How an antibody Fv meets one face of a bacterial VapC ribonuclease, mutation by mutation

The surface in question is one face of the bacterial ribonuclease VapC, and it mixes greasy patches with charge. One helix offers F10, S13 and E14. A loop running from Q19 to D30 adds F22, E26 and the acidic D30 itself. A second helix carries A59, F60, E62, S63, I64, S66 and K67, and the chain then turns through V68 and P69. So a binder here has hydrophobic side chains to cover (F10, F22, F60, I64), acids to answer (E26, D30, E62) and one prominent lysine, K67.

Target, VapC: MGLMLNTNVFIHSERSKSQIDFSPWEEYGDVYISAVTVSELLVGVHYADNESRRARRSAFVESILSKVPVLDFNTEVARVHAGLFASLSRQGMMIGAHDLIISATALVHNCAVLTENKNEFERVPGLETILFIKT

The binder is an antibody Fv. I'll call its chains HC and LC, and residue numbers simply count along each chain as shown, so they won't match Kabat or similar schemes.

Starting binder, HC then LC: VH: QVQLVQSGAEVKKPGASVKVSCKASGYTFTDRVIHWVRQAPGQGLEWMGETVIRSGVATYNEKFKGKATMTRDTSTSTAYMELSSLRSEDTAVYYCTIPYGYSAWLAYWGQGTLVTVSS VL: DIVMTQTPLSLSVTPGQPASISCRSSQSAHNLYKRGALEWYLQKPGQSPKLLIYKVSNRASGVPDRFSGSGSGTGFTLKISRVEAEDVGVYYCFQLRLLTATFGGGTKLEIK

In silico complex, binder last:
Amino acid sequence: MGLMLNTNVFIHSERSKSQIDFSPWEEYGDVYISAVTVSELLVGVHYADNESRRARRSAFVESILSKVPVLDFNTEVARVHAGLFASLSRQGMMIGAHDLIISATALVHNCAVLTENKNEFERVPGLETILFIKT
Amino acid sequence: QVQLVQSGAEVKKPGASVKVSCKASGYTFTDRVIHWVRQAPGQGLEWMGETVIRSGVATYNEKFKGKATMTRDTSTSTAYMELSSLRSEDTAVYYCTIPYGYSAWLAYWGQGTLVTVSS
Amino acid sequence: DIVMTQTPLSLSVTPGQPASISCRSSQSAHNLYKRGALEWYLQKPGQSPKLLIYKVSNRASGVPDRFSGSGSGTGFTLKISRVEAEDVGVYYCFQLRLLTATFGGGTKLEIK
């Protein structure tokens, strides 16, 4: 089973400057990110308010892209996404648009989602959600 | 066949600069990061930094910030590492190296470039 | 900063005998993008380094099965079940992190 990292886990890593120990999740396979997470990280680069901050954020995002495989929103993911959208909408339990895309991507690729906030992801049936606890 | 061919040996005086090239072939140049590794005579391997080729963004080992500049030219499939203000302790073999997929980070190596700094 | 400590610094082995090289990381080798990103490299005299082991225990293409890697967390071991003359060189462990990477100090293997 793969492990999909949510945007906030990467942000925590940059801010803390200390190494994060992933030993608690060693039973999970390889690490992935959704293409939507790439978009979220790159928005932060474009919105930097000075050149120093932009350069730092750019280096961080580019390092991630060079080292972590990205899972695209393709037709297979879109089919799962549509089913989740309809089901959650009917139940009045809709989650954020990007989180739903991340959830559908994780389901297609048999990944658990590692996040600092489980609240919305736990609404997604069949999705294993893991709380990332800061040390 | 994946191949990294580096520029030839250089002899420089202290205070000069040197630019080492690494020409890549046998894969899509923009798909893989290029790492630079240093080895001083009789010493171990030392990671200097990396360039994400698609973006041109470089990340440096703190030890080499301000000393090394890593760039690339996608039109010639060539990466560059430039050392400024050379000192005798910069005498070393410099390697470029690239990963294979997301599992082997320094899978293919150039032949190395000896840079000698002497008065 | 991550420190990678290799022991022993040098090793003299009779051909056909086993050898074992240890690598200890000052922090866990589990990181944001990859579990067990610990790798082993061999630099034979006069050559560029070559990959032996990736992801702690996977042999690179063409590496004989007498080489094996193991470990987790901060402690890792490379074993050679029967040392041969072509195994002479310097062995390095390596860890890649998001914005940095570190080699161990190296272990020189010689034939008695």

Everything below, contacts and binding effects alike, was computed from modelled structures, and nothing was measured at the bench.

In the starting model, the heavy chain sat over the second helix. HC E50 formed a salt bridge with target K67, HC S55 hydrogen-bonded to E62, and HC Y102 covered K67, V68 and P69. The light chain took the loop and the first helix, with LC L98 and L99 reaching F60 and LC K55 pairing with D30. Each round changed one or two residues of the current lead, and a change was kept only if it was predicted to bind better.

Round 1 paired two light-chain mutations, H30Y and L98I, and together they made predicted binding stronger, so both were carried forward. H30 in CDR-L1 had rested against target F22, S23 and E26. Y30 kept S23 and added a backbone-to-backbone hydrogen bond with F22. In CDR-L3, L98 had packed against F60, S63 and I64. I98 held on to F60 and I64, while its backbone hydrogen bonds moved from S63 and K67 to Q19. Isoleucine is as greasy as leucine, which probably let it keep suiting F60 and I64, but the round can't say which mutation did the work.

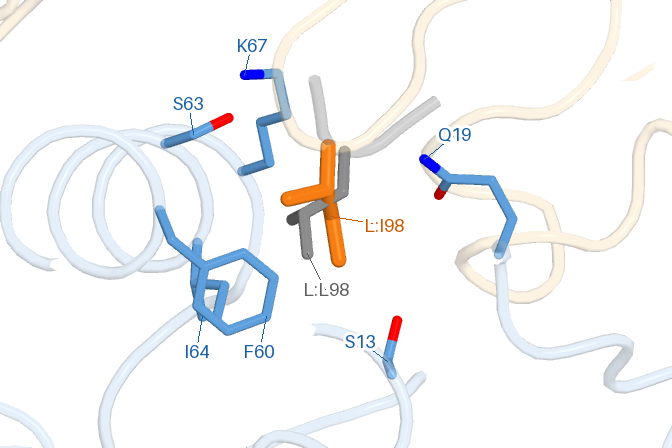
Close-up of LC L98I with target residues S13, Q19, F60, S63, I64 and K67; the old side chain is gray, the new one orange and the target blue. These views use one predicted model apiece and draw its polar contacts as dashes; some don't hold up in repeat predictions, and the text doesn't count them.

In round 2, HC Y102I was introduced into the current lead, and predicted binding to the target was badly weakened. The mutation was dropped. Y102, in CDR-H3, had lain across target K67, V68 and P69, and I102 touched only P69. A likely reason is size: isoleucine lacks the broad aromatic ring that had covered all three residues.

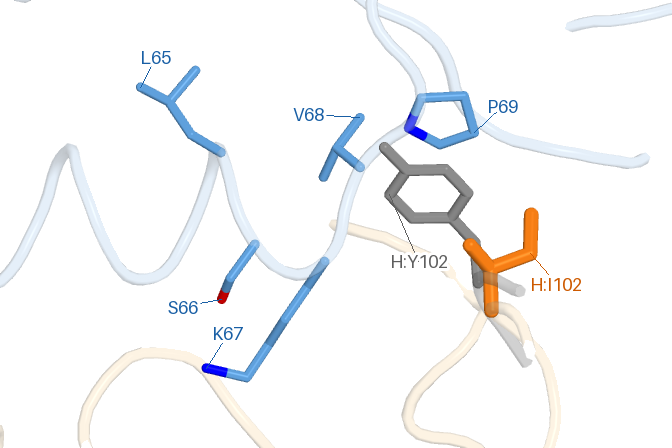
Close-up of HC Y102I with target residues L65, S66, K67, V68 and P69.

Round 3 changed two CDR-H2 residues, HC E50Q and S55L. Relative to the current lead, the pair seemed to strongly disfavor complex formation in the predictions, and neither was kept. E50 had been in a salt bridge with target K67, and S55 had hydrogen-bonded to E62 and packed against it. The model of the variant was too uncertain to read new contacts from. Still, glutamine has no charge to offer K67 and leucine can't hydrogen-bond to E62 through its side chain, so losing those polar links is a plausible cause. The round doesn't separate the two.

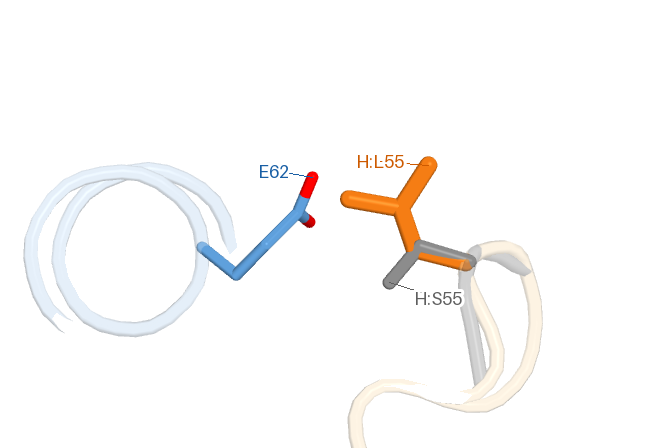
Close-up of HC S55L, the variant laid onto the earlier design's pose, with target residue E62.

Round 4's HC V52Y was predicted to make binding stronger, and it joined the lead. V52, also in CDR-H2, had touched only E62 on the target's second helix. Y52 still lay against E62 and now reached S63 and S66 too. The larger side chain probably helped by covering more of the helix.

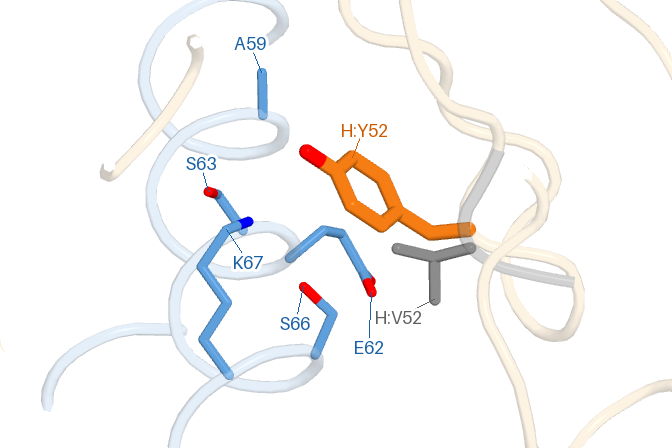
Close-up of HC V52Y with target residues A59, E62, S63, S66 and K67.

Round 5 introduced HC Y52F and LC L99E into the current lead together, and predicted binding was weakened. Both were dropped. F52 kept all of Y52's packing, against target E62, S63 and S66. At the other site, L99 in CDR-L3 had packed against A59, F60 and S63, with a backbone hydrogen bond to S63, and E99 kept only F60. A charged side chain is a poor match for a greasy spot, so L99E looks the likelier problem, though the lost tyrosine hydroxyl can't be ruled out.

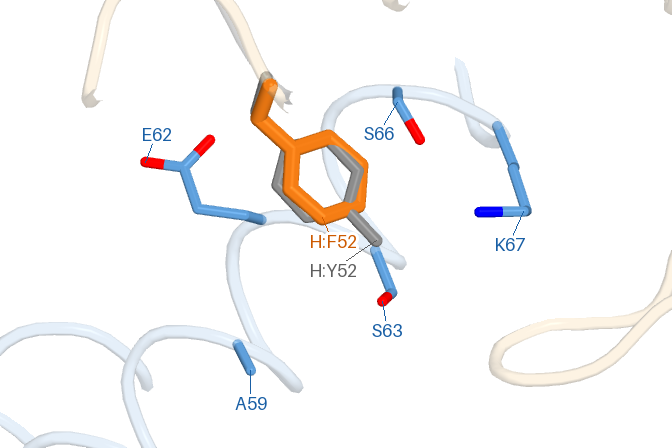
Close-up of HC Y52F with target residues A59, E62, S63, S66 and K67.

In round 6, LC I98S seemed to strongly disfavor complex formation with the target, according to the predictions, and the lead stayed as it was. I98 had packed against target F60, S63 and I64. S98 gave up that packing for side-chain hydrogen bonds to E14 and S63, plus a backbone one to K67. Next door, L99 lost its contacts with F60 and S63. The inference is that a small polar side chain can't replace greasy cover over F60 and I64, even with new hydrogen bonds.

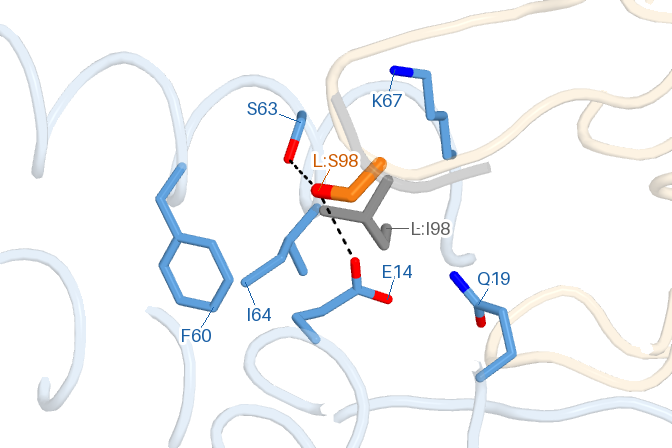
Close-up of LC I98S with target residues E14, Q19, F60, S63, I64 and K67.

Round 7 combined LC Y30F and L99W, and the pair was predicted to make binding weaker. Neither went forward. F30 packed against target F22 and S23 but lost Y30's contact with E26 and the backbone hydrogen bond with F22. W99 still touched F60 and newly met E14 and K17, while A59, S63 and the backbone hydrogen bond to S63 were gone. Tryptophan may simply be too big for the spot leucine filled, but with two mutations in play the blame can't be assigned.

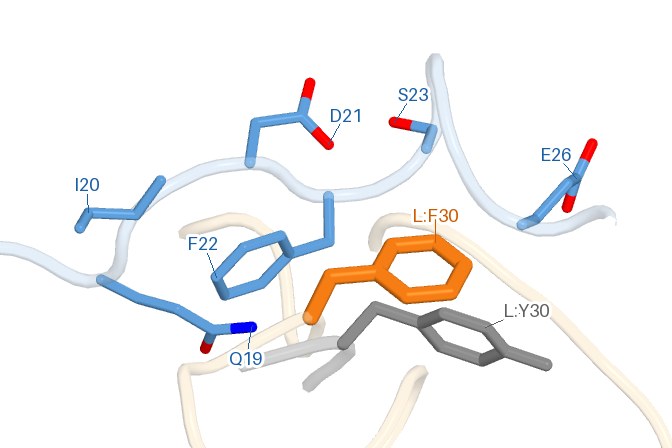
Close-up of LC Y30F with target residues Q19, I20, D21, F22, S23 and E26.

When LC L96I was introduced into the current lead in round 8, predicted binding to the target improved, and the mutation was kept. L96 sat in CDR-L3 against target K67, and I96 did the same. The contacts don't explain the gain. All they show is that a greasy side chain of the same size still lay along the lysine.

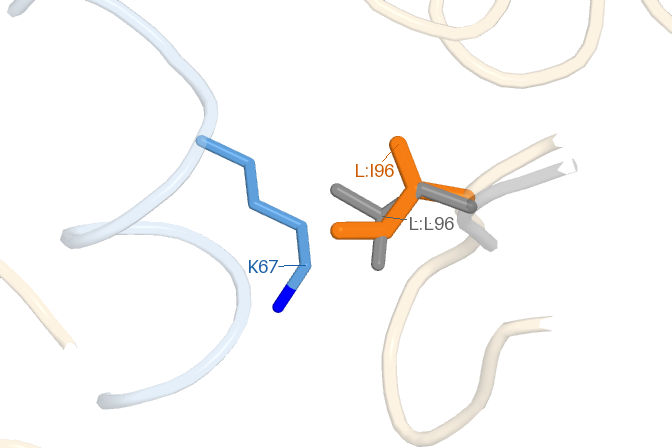
Close-up of LC L96I with target residue K67.

Round 9 tried LC L99V, and relative to the current lead it seemed to strongly disfavor complex formation in the predictions. L99 stayed. Leucine there touched target A59, F60 and S63 and made a backbone hydrogen bond to S63, whereas V99 reached only F60. I98's backbone picked up hydrogen bonds to S63 and K67, but its link to Q19 went. Valine is just as greasy but shorter, so reach is the probable shortfall.

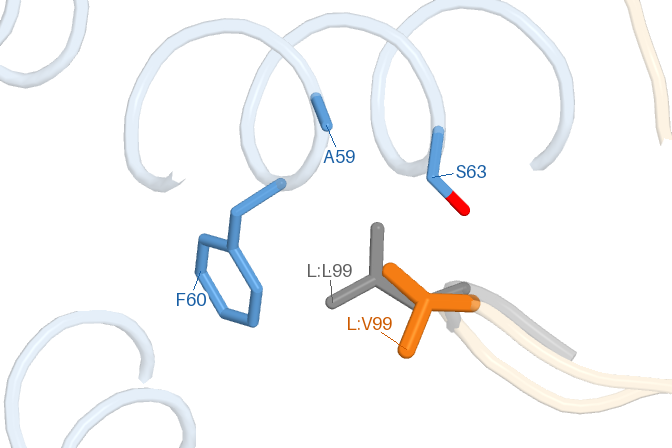
Close-up of LC L99V with target residues A59, F60 and S63.

Round 10 put two arginines into CDR-L1, LC N31R and Y33R, and the pair was predicted to make binding much weaker. Both were rejected. N31 had made only slight contact with target Q19, I20 and F22, while R31 formed a salt bridge with E26. Y33 had packed against F22, E26 and G29 and hydrogen-bonded to E26's backbone; R33 instead formed a salt bridge with D30 and touched P69. Y30 also lost its backbone hydrogen bond with F22. So two new charge pairs apparently didn't make up for the contacts that were disturbed.

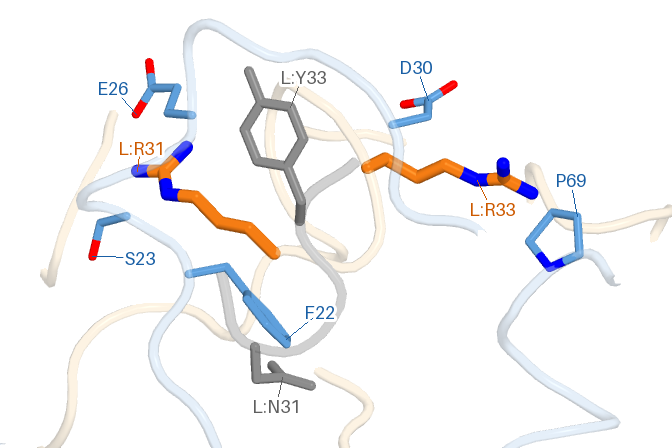
Close-up of LC Y33R and N31R, the old binder laid onto the new pose, with target residues F22, S23, E26, D30 and P69.

In round 11, LC Y33F and K55R went into the current lead together, and predicted binding was improved, so both were kept. Y33 gave up its contacts with target F22, E26 and G29, and F33 packed against K67 and V68 instead. K55, in CDR-L2, had by then been only grazing D30, and R55 formed a salt bridge with it. K34 also gained a side-chain hydrogen bond to the backbone of G29. A positive charge facing an acid makes sense, but the gain belongs to the pair, not to either mutation.

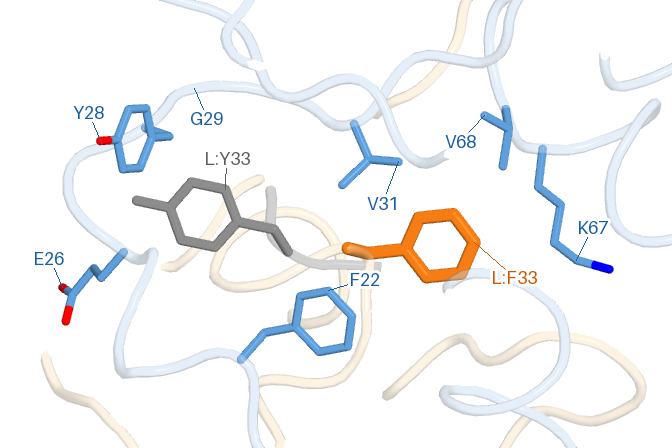
Close-up of LC Y33F with target residues F22, E26, Y28, G29, V31, K67 and V68.

Round 12 took position 98 back to its original residue with LC I98L, and relative to the current lead it seemed to disfavor complex formation, again as a prediction. I98 remained. Isoleucine packed against target E14, F60, S63 and I64, and L98 kept all of those but E14. Some contacts in CDR-L1 went as well, S28 with D21 and L32 with F22. The two side chains match in size and greasiness, so the difference probably comes down to shape.

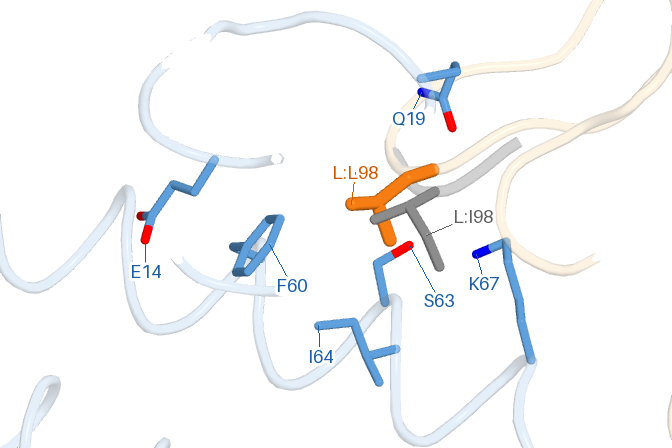
Close-up of LC I98L with target residues E14, Q19, F60, S63, I64 and K67.

Round 13's LC F33L was predicted to make binding no different, so the lead was left alone. F33 packed against target K67 and V68, while L33 kept K67 only. Nearby in CDR-L3, I98 lost E14 and L99 lost S63. Both side chains are greasy, which may be most of what this position asks for.

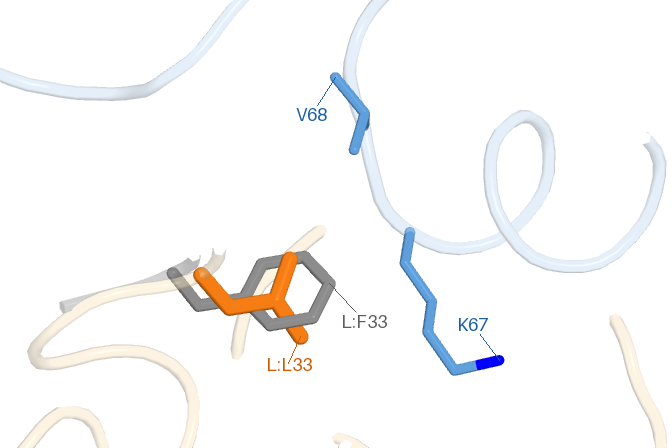
Close-up of LC F33L with target residues K67 and V68.

In round 14, HC Y52W was introduced into the current lead, and predicted binding was badly weakened. Y52 stayed. On paper W52 looked busy: it packed against target A59, E62 and S63, and its side chain hydrogen-bonded to S66 and to the backbone of E62. Across the interface, though, LC I98 lost its packing on E14, S63 and I64. Tryptophan's extra bulk may have cost more there than it gained locally.

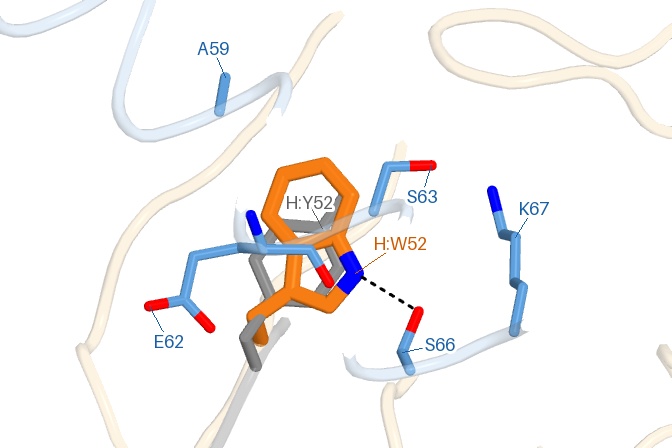
Close-up of HC Y52W with target residues A59, E62, S63, S66 and K67.

Round 15 paired HC V33M with HC Y52R, and relative to the current lead the two seemed to strongly disfavor complex formation in the predictions. Neither was kept. M33, in CDR-H1, held V33's contact with target S66 and added K67. R52 formed a salt bridge with E62 and touched L65, but lost S63 and S66. The whole binder shifted on the target, and LC K34 lost its contacts with F22 and G29. The new charge pair evidently didn't compensate, though the two mutations can't be judged separately.

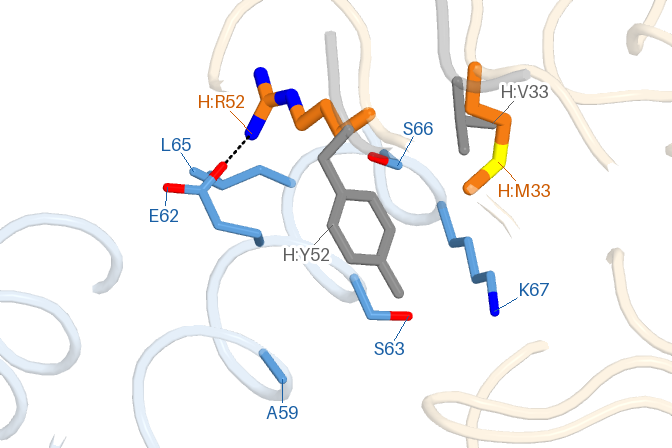
Close-up of HC Y52R and V33M with target residues A59, E62, S63, L65, S66 and K67.

Round 16's LC L32Q was predicted to make binding weaker, and it was dropped. L32, in CDR-L1, packed against target F10, E14 and F22. Q32 kept F22 and gained a hydrogen bond to S13, but F10 and E14 were lost. A polar side chain is probably a poor partner for the two phenylalanines.

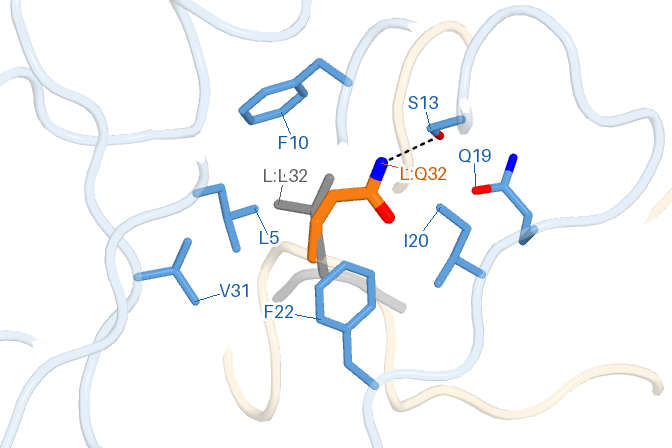
Close-up of LC L32Q with target residues L5, F10, S13, Q19, I20, F22 and V31.

Round 17 retried LC I98S, now in the newer lead, and predicted binding was again badly weakened. I98 stayed. S98 kept only F60 of the four target residues isoleucine had packed against (E14, F60, S63 and I64), though its backbone hydrogen-bonded to S63 and K67. L99 lost its contacts with S63 too. As before, the likely reason is that serine is too small and polar to cover this patch.

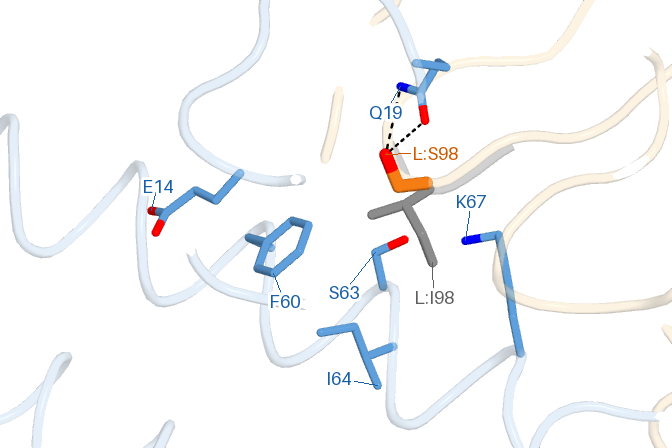
Close-up of LC I98S with target residues E14, Q19, F60, S63, I64 and K67.

That left the lead from round 11 as the best design overall, predicted to bind far better than the starting binder. It carries HC V52Y and LC H30Y, Y33F, K55R, L96I and L98I.

Best design, HC then LC: VH: QVQLVQSGAEVKKPGASVKVSCKASGYTFTDRVIHWVRQAPGQGLEWMGETYIRSGVATYNEKFKGKATMTRDTSTSTAYMELSSLRSEDTAVYYCTIPYGYSAWLAYWGQGTLVTVSS VL: DIVMTQTPLSLSVTPGQPASISCRSSQSAYNLFKRGALEWYLQKPGQSPKLLIYRVSNRASGVPDRFSGSGSGTGFTLKISRVEAEDVGVYYCFQIRILTATFGGGTKLEIK

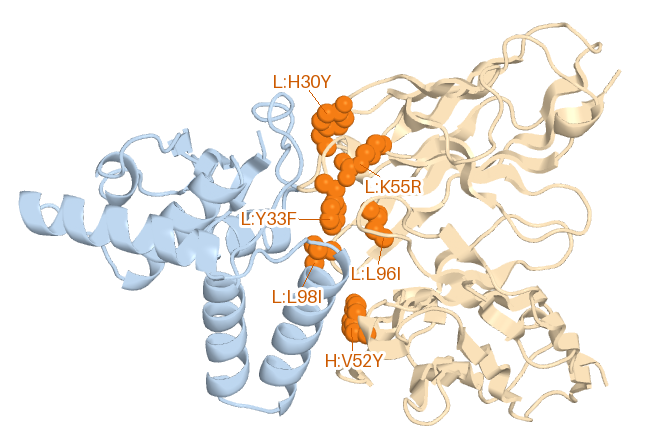
The whole final complex, with the target in pale blue, the binder in pale orange and the side chains that differ from the start shown as orange spheres.

So what does this face of VapC want from a binder? The predictions favor greasy, well-fitted side chains from CDR-L3 over F60 and I64. At LC 98, isoleucine beat leucine modestly and serine by a lot. At LC 99, leucine is the one to keep: valine alone was much worse, and glutamate and tryptophan each appeared in a losing pair. LC 96 favored isoleucine over leucine, for reasons the contacts don't show. LC L32 should stay greasy to cover F10 and F22.

On the heavy chain, the predictions favor tyrosine at 52, against E62, S63 and S66. Valine was too small and tryptophan much worse, while phenylalanine and arginine failed only alongside other mutations. Y102 should keep its ring over K67, V68 and P69. E50 and S55 are best left to pair with K67 and E62, though they were only tested together.

In CDR-L1, position 33 accepted phenylalanine or leucine about equally, and arginine lost badly in a pair. Tyrosine at LC 30 and arginine at LC 55, facing D30, both arrived in winning pairs, so they're sensible choices rather than proven ones. The main thing to avoid is trading greasy contact for a new hydrogen bond or salt bridge: in these models, adding polar links while losing packing never paid off.